Q: The target is a helicase-associated domain-containing protein from Glutamicibacter.

Target sequence: MTGWHVSRHPEWDMMYAAGLTVREIADRCHQIVATVHLHLQVREKYSPGLRATHEAALARRDPDRPTTSWRRRLDEVLTFHAINQRLPSSQGEVQERSLAQWVASQRTAYQQGKMAAAKIILLDQLPN

Starting minibinder: SNVSDEEILAAIPVAMKSARKKIKAAGNKEHMALYEKTMKDLDGMTDLPQLIDTADDFLDEIN

The two are predicted to dock like this:
């Protein structure tokens, strides 16, 4: 048994910090995906900042890929629409206003030609 | 952004199930016996660090 400061698989930690996904690490190291996932879950619990390092490195690998945070905002808007049968309004409560501001910023980016193709495809789920 | 205890507790059974599948496909009877002993040991545990160490020791052994 090693201490929590000593990783059982420092090479997996380095790959993860460099932006490789759990599946990529498992494939390269000939390991079961769930084994790598459990290991990294433990490392993230005892190494605060490891997930942030991974997310930043992953974003640099594919700058057009929507981030987890961006996709969560989209899911929140879609959920709001499914429940309320309308888009969020700038006249609503603080949470609804936050969603409305996010939608407006996406429309502005789209109109300015500054939106990645992957985001345009995903935003096609929203009503006009 | 810290992983919660519940997330790790949920990940342990998934890793054990995946390992059992690999062991069964390989037909390794010694590893299957170790799996069964490990599952029995885990069933009696409530301490998260002990659960992690027990699962990791097994997963490393069958690697």
């Amino acid at each position: 048994m090693t201490g929590w400061h000593v990783s059982r698989h420092p090479e997996w930690d380095m790959m993860y910090a460099a932006g490789l996904t759990v599946r990529e690490i498992a494939d390269r190291c000939h390991q079961i995906v769930a084994t790598v996932h459990l290991h990294l879950q433990v490392r993230e619990k005892y190494s605060p900042g490891l997930r942030a390092t991974h997310e930043a490195a992953l974003a640099r690998r594919d700058p057009d890929r929507p981030t987890t945070s961006w996709r969560r905002r989209l899911d929140e808007v879609l959920t709001f629409h499914a429940i309320n049968q309308r888009l969020p309004s700038s006249q609503g409560e603080v949470q609804e206003r936050s969603l409305a501001q996010w939608v407006a910023s996406q429309r502005t980016a789209y109109q300015q030609g500054k939106m990645a193709a992957a985001k345009i495809i995903l935003l096609d789920q929203l009503p006009n | 952004s810290n992983v919660s205890d519940e997330e790790i507790l949920a990940a342990i059974p998934v890793a054990m199930k995946s390992a059992r599948k690999k062991i069964k496909a390989a037909g390794n009877k010694e590893h299957m016996a170790l799996y069964e002993k490990t599952m029995k040991d885990l069933d009696g545990m409530t301490d998260l660090p002990q659960l992690i160490d027990t699962a990791d020791d097994f997963l490393d052994e069958i690697n």

A: Every structure and binding outcome here is computed rather than measured.

Q: The first variant changes binder alanine 19 to methionine. Ala19, in helix 1, only grazes the target's Ile32. What is the predicted effect on binding?

A: Reduced binding, so the starting design remains the parent, the best design so far. The variant has no reliable modelled pose, but methionine may be too long for this spot.

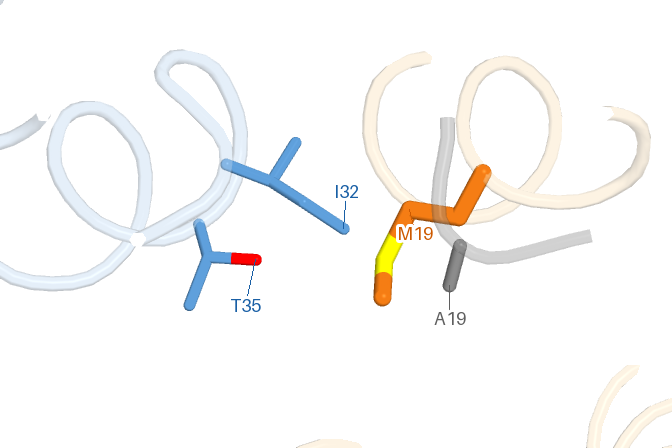
Alanine 19 to methionine, laid onto the parent's pose, with the old side chain gray, the new one orange and target Ile32 and Thr35 blue. Dashes in these pictures mark polar contacts in a single prediction; a bond that most other predictions lack is treated as absent in the text.

Q: Ile12, in binder helix 1, rests against target Leu38. Would replacing isoleucine 12 with valine improve on the parent?

A: No, it is a predicted setback, with no dependable placement on the target. Valine is one carbon shorter and may leave a gap in the hydrophobic packing against Leu38.

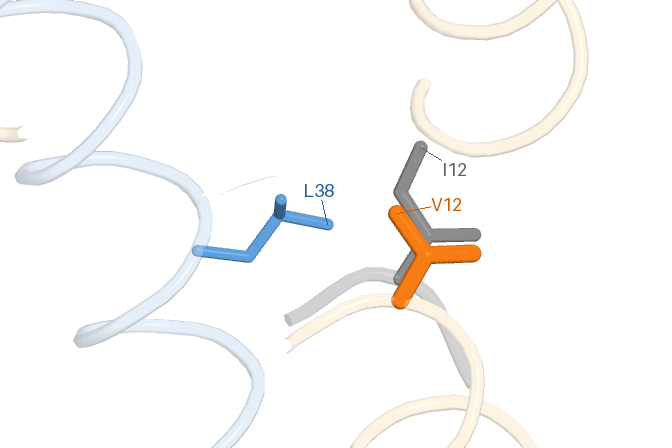
Isoleucine 12 to valine, laid onto the parent's pose, with target Leu38.

Q: In helix 3, binder Asp56 lies against target Arg8 and forms a salt bridge with it. Does changing aspartate 56 to tryptophan improve the fit?

A: No, predicted binding is about the same, and the parent stays. The ring meets target Trp4, Arg8 and His39, while binder Ile8 loses touch with target Gln41. The added packing may roughly repay the lost salt bridge.

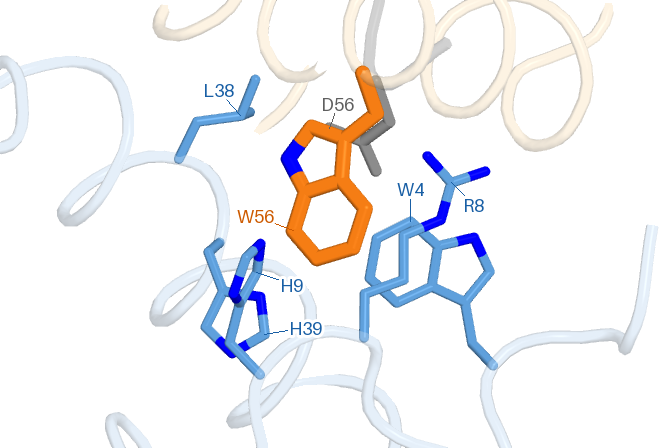
Aspartate 56 to tryptophan, with target Trp4, Arg8, His9, Leu38 and His39.

Q: Binder Leu51, also in helix 3, has no lasting contact with the target. Does binding survive changing leucine 51 to lysine?

A: Yes, and it is predicted to improve greatly, so this variant becomes the parent. Lys51 makes no lasting contact either, and binder Ile8 loses its contact with target Gln41. The contacts don't explain the gain; an indirect effect on the binder's fold or charge is possible.

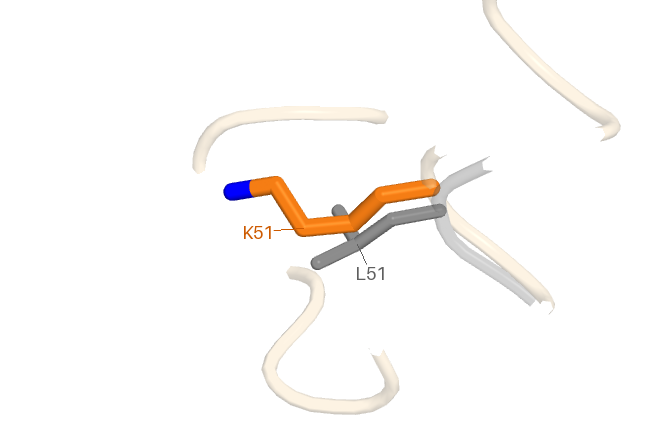
Leucine 51 to lysine, with no target residue near enough to draw.

Q: Binder Asp57, in helix 3, forms a salt bridge with target Arg8. Does changing aspartate 57 to tyrosine reduce affinity?

A: Yes, predicted affinity falls sharply, and the parent keeps Asp57. Tyrosine still lies against Arg8 but cannot offset its positive charge, which suggests that the acid matters more here than simple contact.

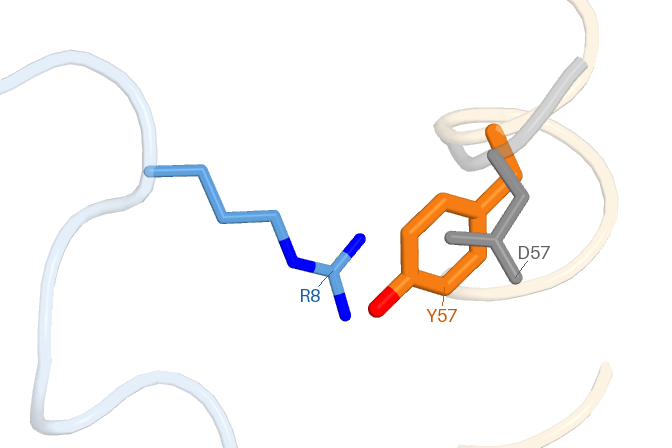
Aspartate 57 to tyrosine, with target Arg8.

Q: Ser1, in the loop that begins the binder, makes no consistent target contact. What does changing serine 1 to alanine do to binding?

A: Predicted binding is greatly reduced, and the replacement is dropped. The variant has no trustworthy pose, and the parent's contacts don't explain why this hydroxyl should matter.

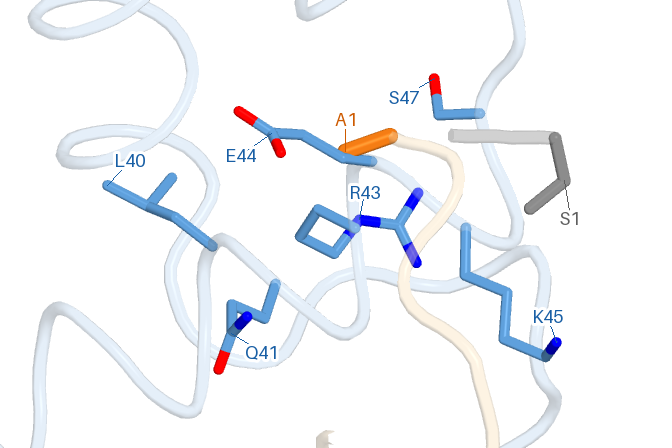
Serine 1 to alanine, laid onto the parent's pose, with target residues including Gln41, Glu44 and Lys45.

Q: Binder Asp53, in helix 3, also forms a salt bridge with target Arg8. Would replacing aspartate 53 with glutamate give a better binder?

A: No, it is predicted to be a lateral change, so Asp53 stays. The salt bridge gives way to a backbone hydrogen bond with Arg8. That bond and the retained negative charge may be enough to compensate.

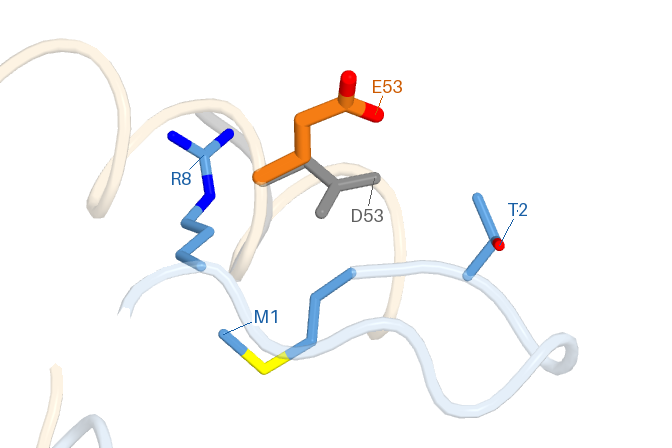
Aspartate 53 to glutamate, with target Met1, Thr2 and Arg8.

Q: In the parent, Glu7 of helix 1 forms a salt bridge with target Arg72. Does changing glutamate 7 to lysine improve complementarity?

A: Yes, predicted binding improves, and this becomes the parent, carrying Lys7 and Lys51. Lys7 lies against target Gln41, though close to the like charge of target Arg51. Binder Ser4, Ile8 and Ala11 gain contacts with target Lys45, Gln41 and Leu38 respectively, while binder Val3 leaves Gln41. Better seating of helix 1 may outweigh the apparently poorer charge pairing.

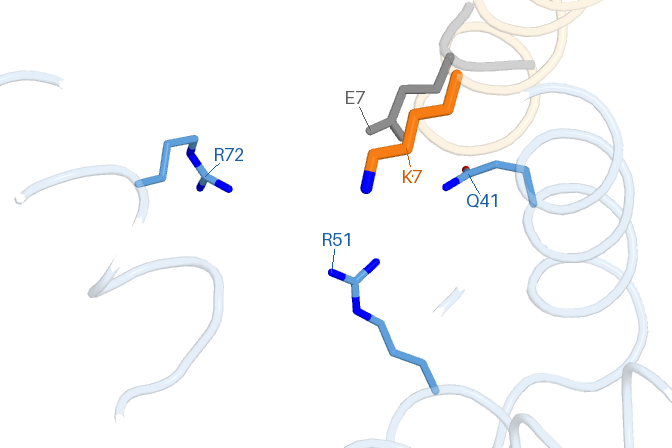
Glutamate 7 to lysine, with target Gln41, Arg51 and Arg72.

Q: Binder Ile8, in helix 1, nestles against target Gln41, Val42 and Lys45. Does binding stay intact on changing isoleucine 8 to serine?

A: No, it is predicted to weaken greatly, with no reliable pose, and Ile8 stays. Small, polar serine probably cannot cover Val42 and the carbon stretches of its neighbours as isoleucine does.

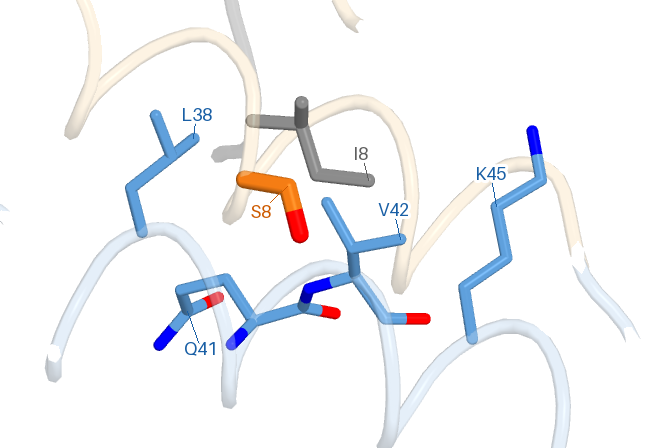
Isoleucine 8 to serine, laid onto the parent's pose, with target Leu38, Gln41, Val42 and Lys45.

Q: Nearby in helix 1, binder Asp5 forms a salt bridge with target Lys45. Does changing aspartate 5 to serine lower affinity?

A: Yes, predicted affinity drops steeply, so the parent stands. Serine makes a hydrogen bond to Lys45, but the binder shifts on the target. The charge pair probably anchors this end of the helix better than a neutral bond can.

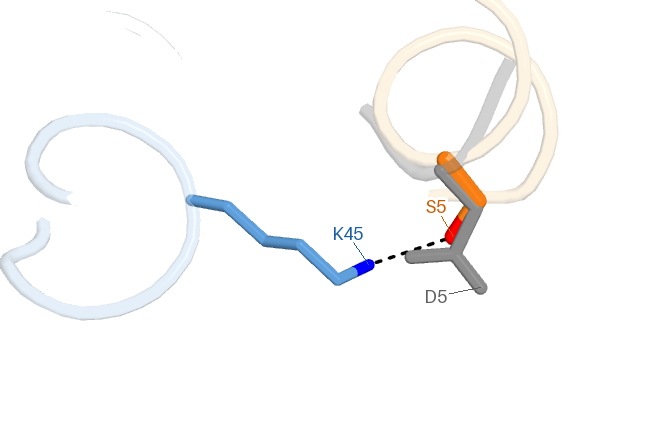
Aspartate 5 to serine, with target Lys45.

Q: Binder Ile52, in helix 3, sits against target Trp4 and Val42. What follows from changing isoleucine 52 to phenylalanine?

A: Much weaker predicted binding, so Ile52 is retained. No dependable pose emerges. Both residues are hydrophobic, so shape is the likely problem: a broad, rigid ring may not fit where the branched chain does.

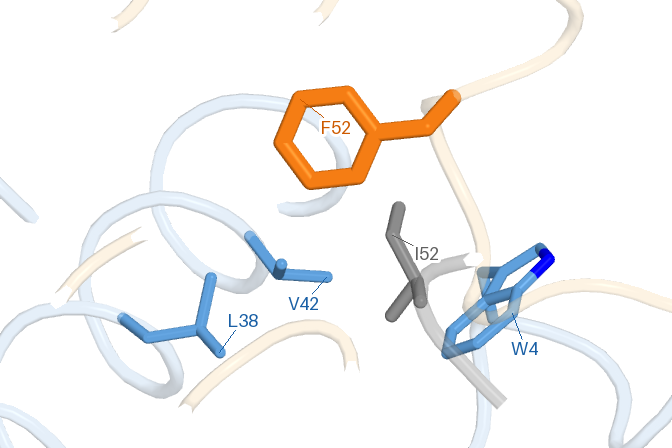
Isoleucine 52 to phenylalanine, laid onto the parent's pose, with target Trp4, Leu38 and Val42.

Q: Binder Asp56 still lies against target Arg8 and pairs with its charge. Would replacing aspartate 56 with phenylalanine improve on the parent?

A: Yes, it is a predicted improvement, and Phe56 joins Lys7 and Lys51 in the new parent. The ring packs against target Trp4, Arg8, Leu38 and His39. Binder Asp53 gains a hydrogen bond to Trp4, while binder Ser4 and Pro49 lose their contacts with Lys45 and Trp4 respectively.

Phenylalanine seems to fill a partly hydrophobic patch while neighbouring aspartates look after Arg8. Tryptophan did not pack against Leu38, which may be why it brought no gain, although it was tried in an earlier parent.

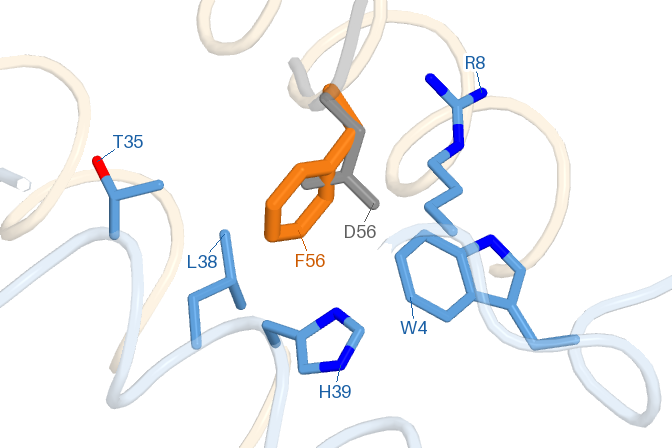
Aspartate 56 to phenylalanine, with target Trp4, Arg8, Thr35, Leu38 and His39.

Q: Binder Ala11, in helix 1, touches target Leu38. Does changing alanine 11 to leucine improve the fit?

A: No, predicted binding is essentially unchanged, and Ala11 stays. Leucine meets target His37 and Gln41 instead of Leu38. Binder Val3 gains contacts with target Gln41, Glu44 and Lys45, while binder Ile8 loses Gln41. The extra bulk seems to redistribute the packing without strengthening it.

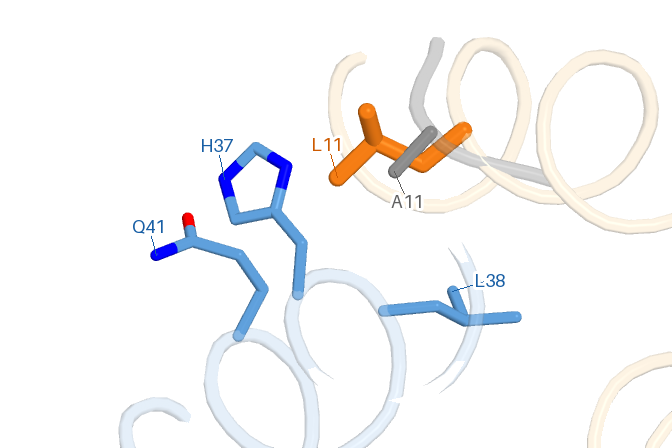
Alanine 11 to leucine, with target His37, Leu38 and Gln41.

Q: Binder Val14, in helix 1, just brushes target Ala34. Does binding survive changing valine 14 to isoleucine?

A: Yes, it is predicted to remain about the same, and the parent is kept. Isoleucine also only brushes Ala34, so its extra carbon probably finds little to cover.

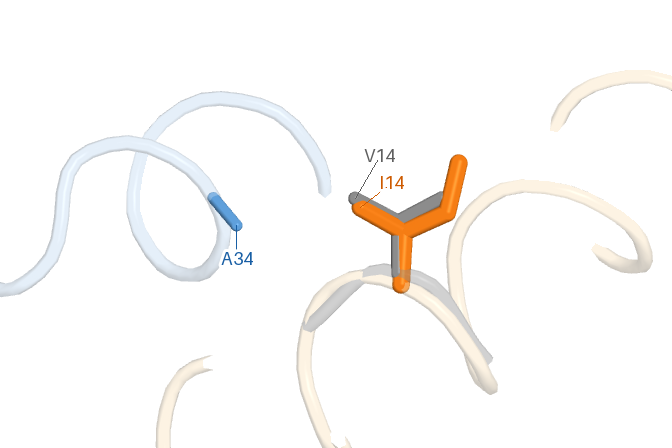
Valine 14 to isoleucine, with target Ala34.

Q: Binder Tyr35, in helix 2, makes no sustained target contact. Does changing tyrosine 35 to histidine reduce affinity?

A: No, predicted affinity holds steady, and Tyr35 stays. Histidine makes no sustained contact either, so the target probably senses little difference between the rings.

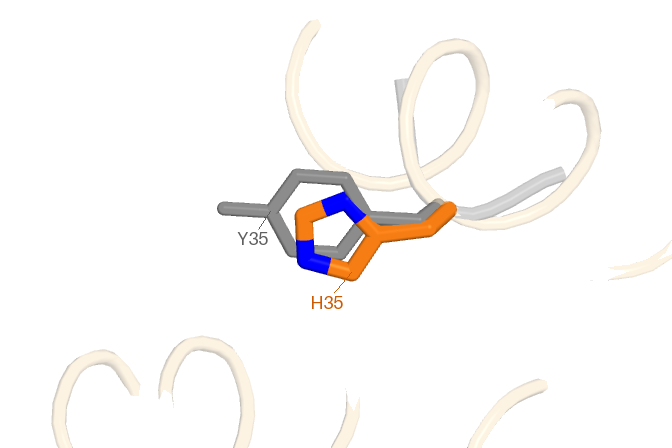
Tyrosine 35 to histidine, with no target residue within drawing range.

Q: Binder Ser18, in helix 1, lightly touches target Ile32 and Ala34. How does changing serine 18 to alanine affect binding?

A: Predicted binding is about unaltered, so the parent stays. Alanine makes the same faint contacts, suggesting that the hydroxyl contributes little.

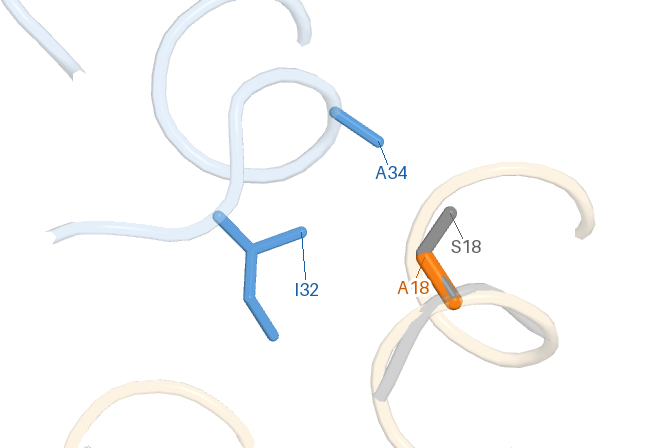
Serine 18 to alanine, with target Ile32 and Ala34.

Q: Binder Phe56, in helix 3, sits among target Trp4, Arg8, Leu38 and His39. Would replacing phenylalanine 56 with tyrosine give a better binder?

A: No, it is a predicted setback, and Phe56 remains. Tyrosine keeps Trp4, Arg8 and His39, adds target His9 and forms a hydrogen bond to His39, but loses Leu38. Accommodating the hydroxyl may draw the ring away from that hydrophobic partner. Of the rings tried here, only phenylalanine packs against Leu38.

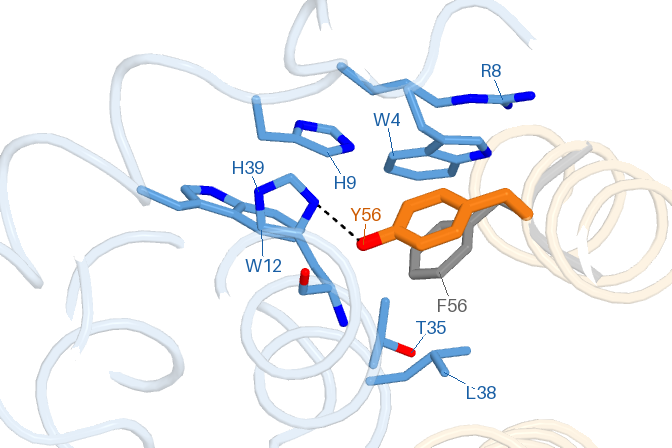
Phenylalanine 56 to tyrosine, with target residues including Trp4, Arg8, His9, Leu38 and His39.

Q: Binder Ala25, in helix 1, has no persistent target contact. Does changing alanine 25 to lysine improve complementarity?

A: No, predicted binding is about the same, and the replacement is not kept. Lysine finds no regular partner either, and probably faces solvent.

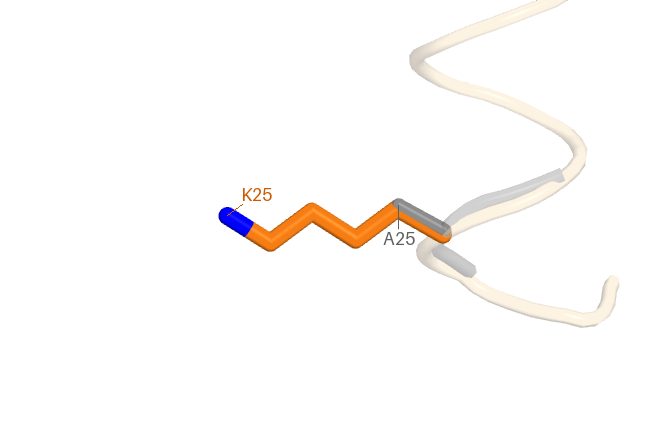
Alanine 25 to lysine, with no target residue close enough to show.

Q: Which design is best overall?

A: The one combining leucine 51 to lysine, glutamate 7 to lysine and aspartate 56 to phenylalanine. It is predicted to bind far better than the start, with a confidently modelled interface.

Final sequence: SNVSDEKILAAIPVAMKSARKKIKAAGNKEHMALYEKTMKDLDGMTDLPQKIDTAFDFLDEIN

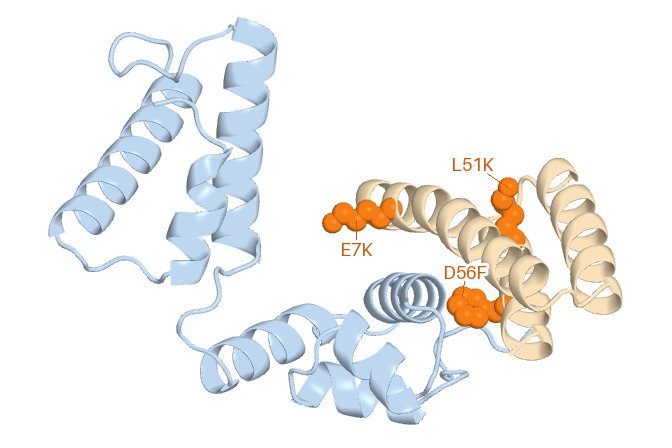
The whole final complex, with the target pale blue, the binder pale orange and the side chains that differ from the start as orange spheres.

Q: What does this target want from a binder?

A: The predictions favor hydrophobic packing by helices 1 and 3, flanked by acids. Binder Ile8, Ile12 and Ile52 supply branched side chains against the target's Leu38, Val42 and Trp4, and position 56 does best with a plain phenyl ring that reaches Leu38.

They also favor negative charge at binder position 5, facing target Lys45, and at 57, facing target Arg8. Binder Asp53 and Asp60 pair with Arg8 too, though glutamate serves about equally at 53 and position 60 is untested. Lysine is preferred at binder positions 7 and 51 and serine at 1, the last two for reasons the contacts don't reveal.

The changes to avoid, by these predictions, are shrinking Ile8 or Ile12, crowding positions 19 or 52, neutralising Asp5 or Asp57, and adding a hydroxyl to Phe56.